# Side-chain requirements of an antibody interface with a Streptomyces MutT family protein

The target was a putative MutT family protein from an unclassified Streptomyces, or possibly one domain of it. Its site comprised loops with neighboring strands and a helix. All structures and outcomes described here were computed, and none comes from an experiment.

Target sequence: MTGEESRYTLPVHVHVLVRSGDRVLLLRRSDQLPGGGRWQLPGGHLEEGESVPAAAARELAEETGLFVQEADLRFVHATHYRTSMGAGRLALFFLAGHCTGSVRNLEPDRCRETGFFAMDDLPSGLLPDTARALAAGGDAFSTAGWDPAPDPAPR

Starting antibody Fv: VH: EVQLLESGGGLEQPGGSLRLSCVVSGFKLSDFLLNWVRQAPGKGLEWVAIIDGFSGKTYHADSVKGRFTISRDDSKNTLFLQMNNLRAEDTAVYYCTTMDDKLGYGTFDFWGQGTLVTVSS VL: DIVMTQSPLSLPVSPGEPASISCRSTQSLVFNGLNELDWYLQKPGQSPQLLIYLASDRHSGVPDRFSGSGSGTYFTLKISRVEAEDFGVYYCVQNAQLPITFGQGTKLEIK

Here is the predicted structure of the unmutated complex.
């Protein structure tokens, strides 16, 4: 085989909104990880060999012990974002319908606490992609970081 | 417990080569962005290179492009900096450090203790 | 490249006094709607440590006496009451675009 020209690939992240009334479940990242102490939705990477809804259900169960059937996940938003380093990412957000189980912190090495927060009283230190998704209205899709940064000279 | 441990620094002549290593424990480096940042004696900090732990895509500062190569070995959870054609101005303490790729921005959250590279004739 | 300029470069302060350090960039640091400007402290003989990210957010475990402010091209780090453990060199850094660039550093030192 000659060397191959592989297609561009990017990470896909899945995130799950779990509501209790007007509150949303957030997880606080462990201080033992980069970005420690910051709040995020349950979620993680899409892995090889699973569908996107399966990944969302799996991550929710692994992190919290909540079980949701794939049929009870409703897609609510996607963001295609580019980091300041030029790396592209795709984040997919699902609203969980009927869940069974009780919220637990099942990955204490990765999560220091959990909580339900009112949408008008979200914690400080919320991860930006989570904040954008919670604030998203109307449109199912957004982009971020593909526009050039403005660059006025200092005065 | 998170630990970043650099090694491989030492004394070298101009034109020589060194390979720095940074062994990471406490998290998988394939999940993060990894960097080398250097500090010349008595001077400030200078970013050297970054690797995206997921894709393996790399970026290097212009001052080292073509001479230094950042890489990693996921099975050993180890970050590397291959330094070729060394120059006196490469003399510095070299730090490995981490960033989270999920933030849409990056901070240098964890730093190693550094390894000293000295380039002199 | 975005040039980061700190002022002052040396700041003698007695413990208990306030301190203020400024950082100016040659280009806006707004990326994805966020000010990608961070502050680090390097204590003598130690590696740098994160204090403030996104211009104004305190990293976990950083005391309330540290505050960051500013947007666009001008940013300020303030210490309301300097403590003994606060002495060292402070760096601002931008991560809005590659290459990542640091300010020159501000040495906070005992007056």
């Amino acid at each position: 085989m000659t060397g191959e020209e592989s297609r561009y690939t990017l990470p896909v992240h899945v995130h799950v909104l779990v509501r209790s009334g007007d509150r949303v479940l957030l997880l606080r990242r462990s201080d033992q990880l980069p970005g420690g102490g910051r709040w995020q939705l349950p979620g993680g990477h899409l892995e090889e060999g699973e569908s996107v809804p399966a990944a969302a259900a799996r991550e929710l169960a692994e992190e919290t012990g909540l079980f949701v059937q794939e049929a009870d996940l409703r897609f609510v938003h996607a963001t295609h974002y580019r980091t300041s380093m030029g790396a592209g990412r795709l984040a997919l957000f699902f609203l969980a319908g009927h869940c069974t189980g009780s919220v637990r912190n099942l990955e204490p090495d990765r999560c220091r606490e959990t909580g339900f927060f009112a949408m008008d009283d979200l914690p400080s230190g919320l991860l930006p992609d989570t904040a954008r998704a919670l604030a998203a209205g109307g449109d199912a899709f957004s982009t971020a970081g593909w526009d050039p940064a403005p660059d006025p000279a200092p005065r | 417990e998170v630990q970043l441990l650099e090694s491989g620094g030492g004394l070298e002549q101009p034109g020589g080569s060194l390979r720095l290593s940074c062994v990471v424990s406490g998290f998988k480096l394939s999940d993060f962005l990894l960097n080398w940042v250097r500090q010349a004696p008595g001077k400030g900090l200078e970013w050297v290179a970054i690797i995206d732990g997921f894709s393996g895509k790399t970026y290097h500062a212009d001052s080292v492009k073509g001479r230094f190569t950042i890489s990693r070995d996921d099975s050993k959870n180890t970050l590397f900096l291959q330094m070729n054609n060394l120059r006196a101005e490469d003399t510095a303490v070299y730090y490995c450090t981490t960033m989270d790729d999920k933030l849409g921005y990056g901070t240098f959250d964890f730093w190693g203790q550094g390894t000293l590279v000295t380039v002199s004739s | 490249d975005i040039v980061m300029t700190q002022s002052p470069l040396s700041l003698p302060v007695s413990p208990g006094e306030p301190a203020s350090i400024s950082c100016r960039s040659t280009q806006s640091l707004v990326f994805n709607g966020l000010n990608e400007l961070d502050w680090y402290l390097q204590k003598p003989g130690q590696s740098p440590q994160l204090l403030i990210y996104l211009a104004s957010d305190r990293h976990s475990g950083v005391p309330d006496r540290f505050s960051g402010s500013g947007s666009g091209t001008y940013f300020t780090l303030k210490i309301s009451r300097v403590e003994a453990e606060d002495f060292g060199v402070y760096y601002c850094v931008q991560n809005a675009q590659l290459p990542i660039t640091f300010g020159q550093g501000t040495k906070l030192e005992i007056k």

Residues are numbered sequentially along each chain, and those marked heavy or light belong to the antibody. The site offered charged groups, including target Arg29, Arg38 and Arg89, alongside nonpolar surfaces such as Pro34, Met85 and Leu127. Each substitution was compared with the template, the best design so far.

## Trial 1

Changing light framework tyrosine 53 to leucine left predicted binding about the same, and the template stood. The ring had rested against target Arg38, which leucine only grazed. The antibody shifted, trading heavy-chain contacts at target Gln32 and Pro34 for others, including a salt bridge from light Asp57 to target Arg38.

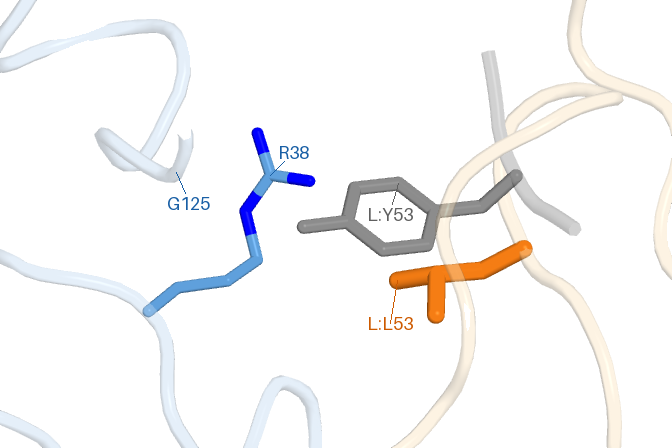
Light tyrosine 53 to leucine near target Arg38 and Gly125, with the old side chain gray, the new one orange and target residues blue. Throughout, dashed lines are the polar contacts of just the one model drawn; the text goes by what most predictions agree on, which may be fewer bonds.

## Trial 2

The substitution of heavy phenylalanine 54 to histidine, in CDR-H2, was computed to be neutral and was not kept. Both rings lay against target Leu10 and Pro11, suggesting that this patch tolerated a more polar ring.

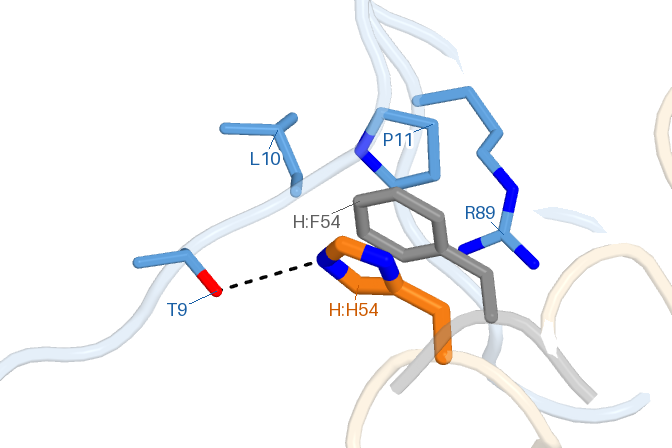
Heavy phenylalanine 54 to histidine beside target Leu10 and Pro11.

## Trial 3

With heavy aspartate 101 changed to glutamate in CDR-H3, the design was about as likely to bind, by the model. The longer acid preserved the salt bridge to target Arg89, and the template kept aspartate.

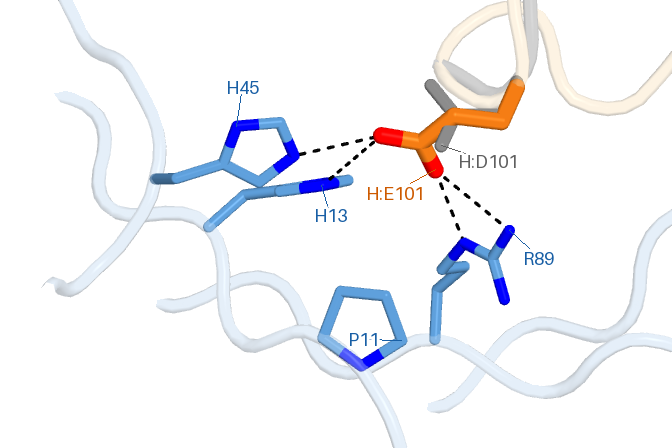
Heavy aspartate 101 to glutamate with target Arg89 and His13.

## Trial 4

Changing heavy aspartate 100 to tyrosine, in CDR-H3, was predicted to boost binding and gave a new template. Aspartate had touched target Pro34 and formed a salt bridge with Arg29. Tyrosine hydrogen-bonded to that arginine and packed against it, Pro34, Gly35 and Leu127, so broader packing probably outweighed the lost charge pair. Nearby, heavy Asp101 left target Arg89 to hydrogen-bond with Ser84.

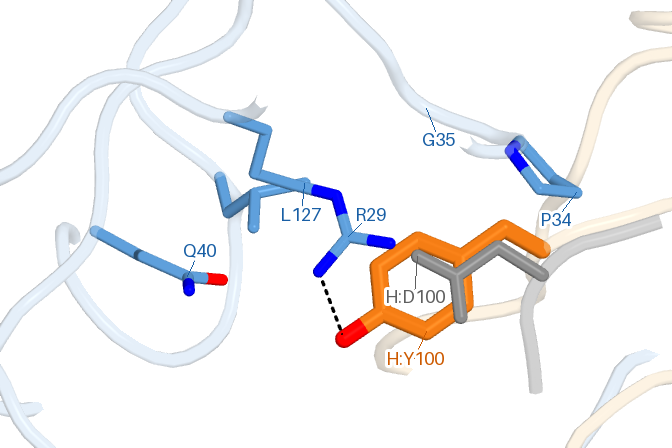
Heavy aspartate 100 to tyrosine among target Arg29, Pro34, Gly35 and Leu127.

## Trial 5

Heavy threonine 107 to alanine, in CDR-H3, made little computed difference and was not adopted. Losing the hydroxyl removed a hydrogen bond to target Arg38, which apparently contributed little.

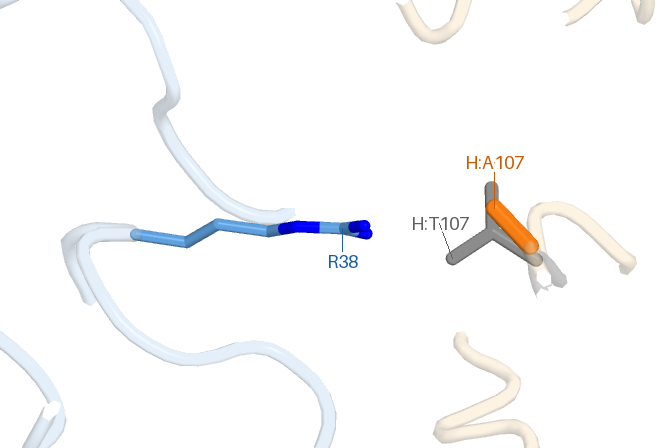
Heavy threonine 107 to alanine near target Arg38.

## Trial 6

The substitution of heavy tyrosine 100 to glutamine was computed to be strongly unfavorable, so tyrosine stayed. Glutamine touched only target Pro34, giving up Arg29, Gly35 and Leu127, and heavy Asp101 returned from target Ser84 to Arg89. A flexible amide seemed unable to replace the broad face of the ring.

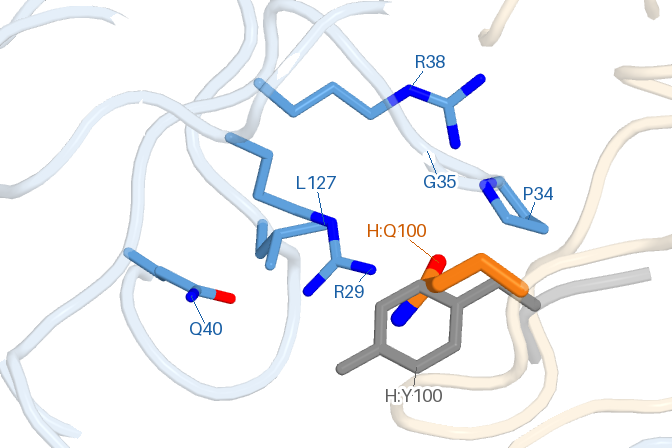
Heavy tyrosine 100 to glutamine among target Arg29, Pro34 and Leu127.

## Trial 7

Predicted binding hardly moved when heavy threonine 58 was changed to isoleucine in CDR-H2, and the template remained. Either residue merely brushed target Met85, leaving the added hydrophobicity little to act on.

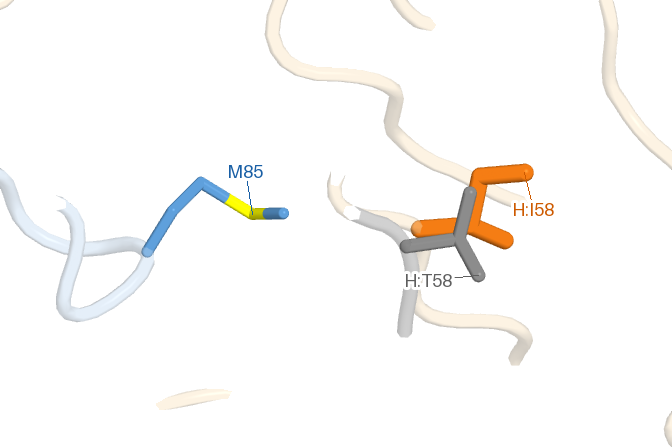
Heavy threonine 58 to isoleucine near target Met85.

## Trial 8

Heavy leucine 103 to isoleucine, in CDR-H3, was computed to be neutral and was set aside. In the template, leucine lay against target Tyr81, Pro128, Asp129 and Arg132. Its isomer preserved this packing and also reached Ala144, without evident benefit.

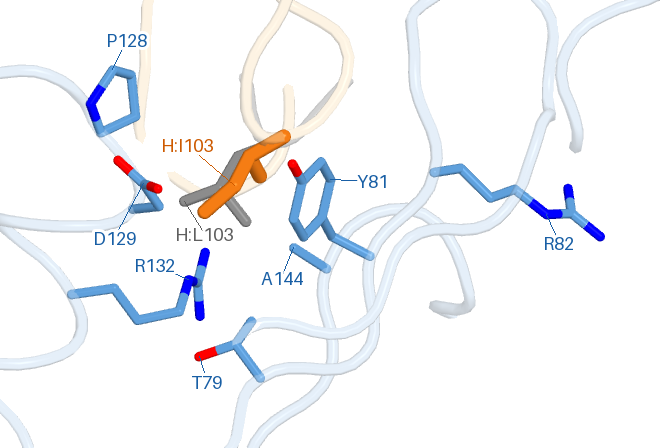
Heavy leucine 103 to isoleucine with target Tyr81, Pro128, Arg132 and Ala144.

## Trial 9

Changing heavy glycine 53 to aspartate, in CDR-H2, made the design more likely to bind, by the model, and it became the template. Glycine had made no lasting contact, whereas the carboxylate formed a salt bridge with target Arg89, plausibly replacing the one heavy Asp101 had given up. Heavy Gly104 also gained a backbone hydrogen bond to target Ser84.

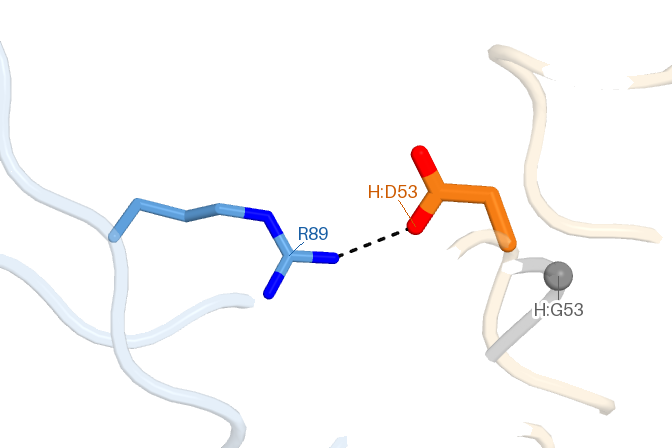
Heavy glycine 53 to aspartate beside target Arg89.

## Trial 10

The substitution of heavy lysine 102 to serine, in CDR-H3, was computed to be favorable and was carried forward. Lysine had touched target Pro128 and formed a salt bridge with Asp129. Serine packed against Leu127 and Pro128 and hydrogen-bonded to both the backbone and side chain of Asp129. A compact hydroxyl may have suited the start of this helix better than a long, mobile cation.

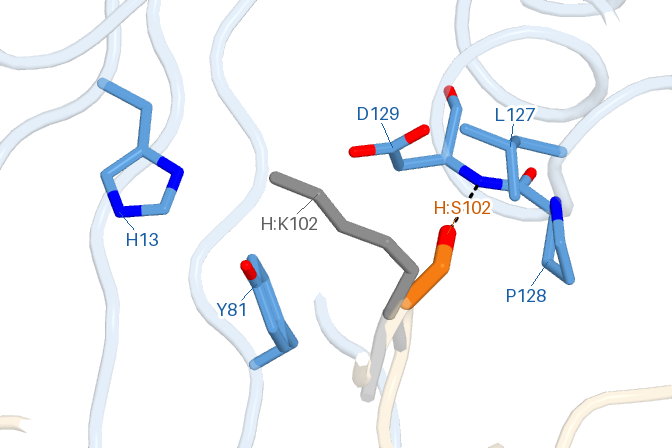
Heavy lysine 102 to serine with target Leu127, Pro128 and Asp129.

## Trial 11

Heavy tyrosine 100 to proline was predicted to diminish binding sharply and was discarded. Proline touched target Pro34 and Gly35 but reached neither Arg29 nor Leu127. The antibody shifted, and heavy Asp101 lost its hydrogen bond to the backbone of target Ser84. As with glutamine, lost packing was a likely cause, perhaps compounded by a constrained backbone.

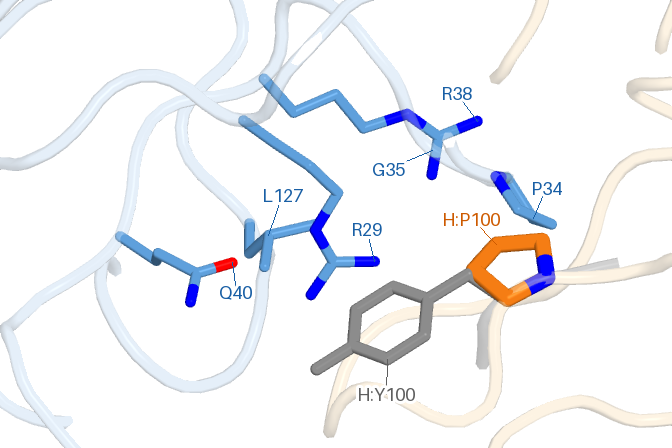
Heavy tyrosine 100 to proline among target Arg29, Pro34, Gly35 and Leu127.

## Trial 12

With heavy serine 102 changed to tyrosine, the design was far less likely to bind, by the model, and serine was retained. The ring still packed against target Leu127 and Pro128 and gained a hydrogen bond to Arg38, but the bonds to Asp129 vanished. Added bulk apparently could not make up for them.

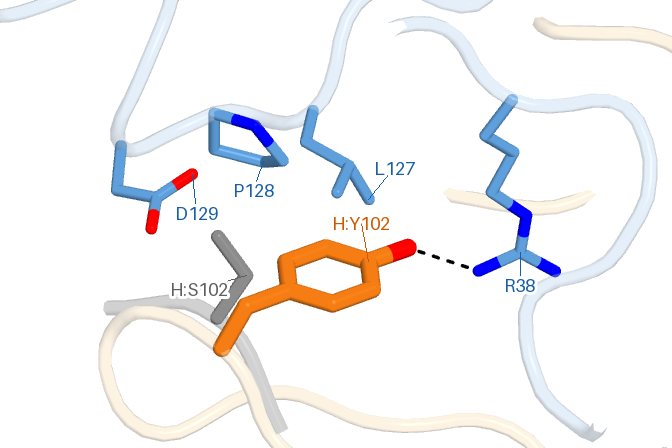
Heavy serine 102 to tyrosine with target Arg38, Leu127 and Asp129.

## Trial 13

Changing heavy tyrosine 59 to leucine, in CDR-H2, had no clear effect on predicted binding and was not kept. Both side chains sat at the margin of the interface, scarcely reaching target Met85.

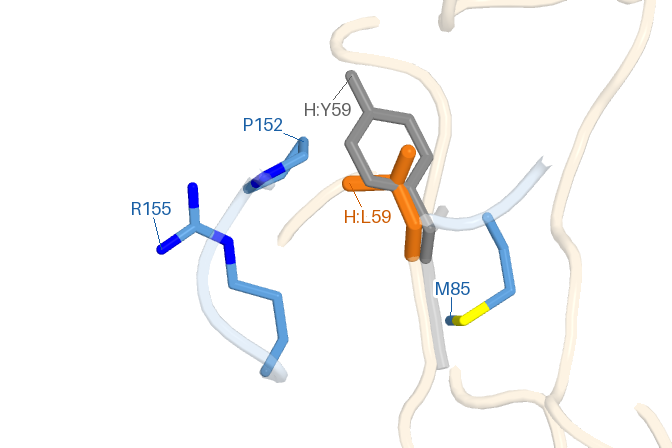
Heavy tyrosine 59 to leucine near target Met85.

## Trial 14

Heavy leucine 33 to glycine, in CDR-H1, was computed to be unfavorable, and the template stood. Leucine had only skimmed target Ser84 and Met85, so losing those contacts hardly explained the result. It may have supported the surrounding loops, since heavy Phe27 lost contact with target Leu33, and heavy Ser102 with target Pro128.

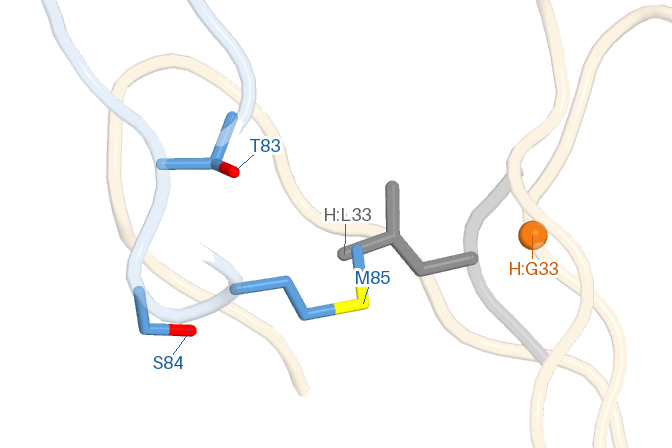
Heavy leucine 33 to glycine near target Ser84 and Met85.

## Trial 15

The substitution of heavy phenylalanine 54 to tyrosine left the design about as likely to bind, by the model, and phenylalanine stayed. Packing against target Thr9 gave way to a hydrogen bond, while contact with Leu10 and Pro11 persisted. As with histidine, the ring's polarity seemed to matter little.

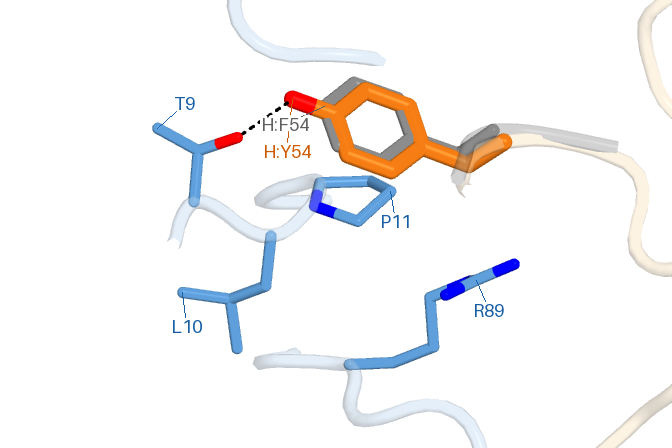
Heavy phenylalanine 54 to tyrosine beside target Thr9, Leu10 and Pro11.

## Trial 16

Changing heavy phenylalanine 32 to arginine, in CDR-H1, was predicted to diminish binding greatly and was rejected. Phenylalanine had rested on target Pro34. The variant could not be placed reliably, so its contacts were unknown, although a cation would plausibly suit this nonpolar spot near target Arg29 poorly.

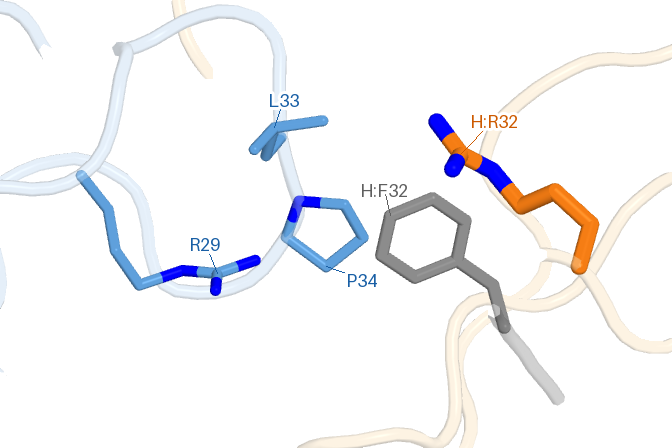
Heavy phenylalanine 32 to arginine near target Arg29 and Pro34.

## Trial 17

Heavy leucine 103 to proline was computed to be highly unfavorable and was not adopted. Proline kept contact with target Tyr81 and Asp129 but lost Pro128 and Arg132, while heavy Asp101 lost its hydrogen bonds to target Ser84. Unlike isoleucine, it probably both underfilled the site and distorted the loop.

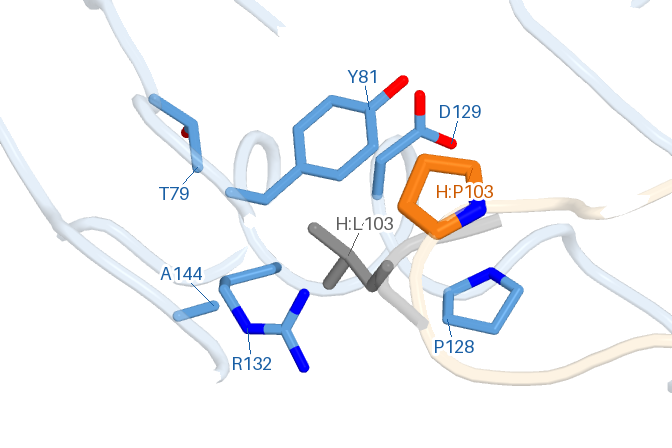
Heavy leucine 103 to proline with target Tyr81, Pro128, Asp129 and Arg132.

## The final design and what the target favored

The best design combined three heavy-chain substitutions: aspartate 100 to tyrosine, glycine 53 to aspartate and lysine 102 to serine. By the model, it was far more likely to bind than the starting antibody, and its interface was predicted with confidence.

Final antibody Fv: VH: EVQLLESGGGLEQPGGSLRLSCVVSGFKLSDFLLNWVRQAPGKGLEWVAIIDDFSGKTYHADSVKGRFTISRDDSKNTLFLQMNNLRAEDTAVYYCTTMYDSLGYGTFDFWGQGTLVTVSS VL: DIVMTQSPLSLPVSPGEPASISCRSTQSLVFNGLNELDWYLQKPGQSPQLLIYLASDRHSGVPDRFSGSGSGTYFTLKISRVEAEDFGVYYCVQNAQLPITFGQGTKLEIK

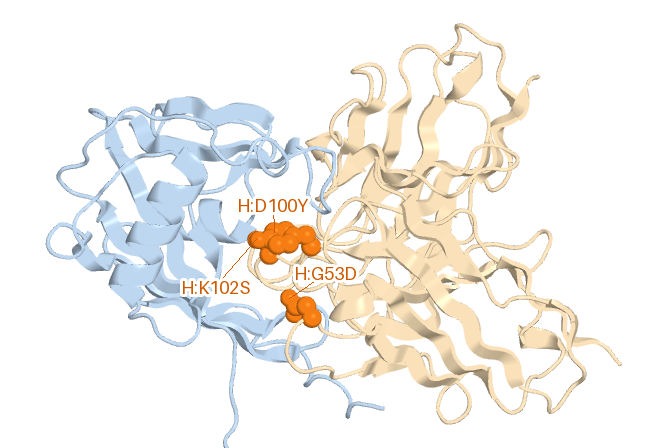
The final complex, with the target pale blue, the antibody pale orange and the side chains that differ from the start as orange spheres.

The predictions favored an interface centered on CDR-H3. Heavy position 100 called for a large aromatic side chain spanning target Arg29, Pro34 and Leu127. Heavy 102 was best served by a small hydroxyl bonding to target Asp129, and heavy 103 by leucine or isoleucine against target Tyr81, Pro128 and Arg132. Outside that loop, the predictions favored an acid at heavy 53 facing target Arg89, phenylalanine at heavy 32 on target Pro34, and leucine at heavy 33. Heavy 54 accepted each ring tried, and the substitutions at heavy 58, 59, 101 and 107 and light 53 mattered little.

The computed results argued against proline at heavy 100 or 103, glutamine at heavy 100, tyrosine at heavy 102, arginine at heavy 32 and glycine at heavy 33.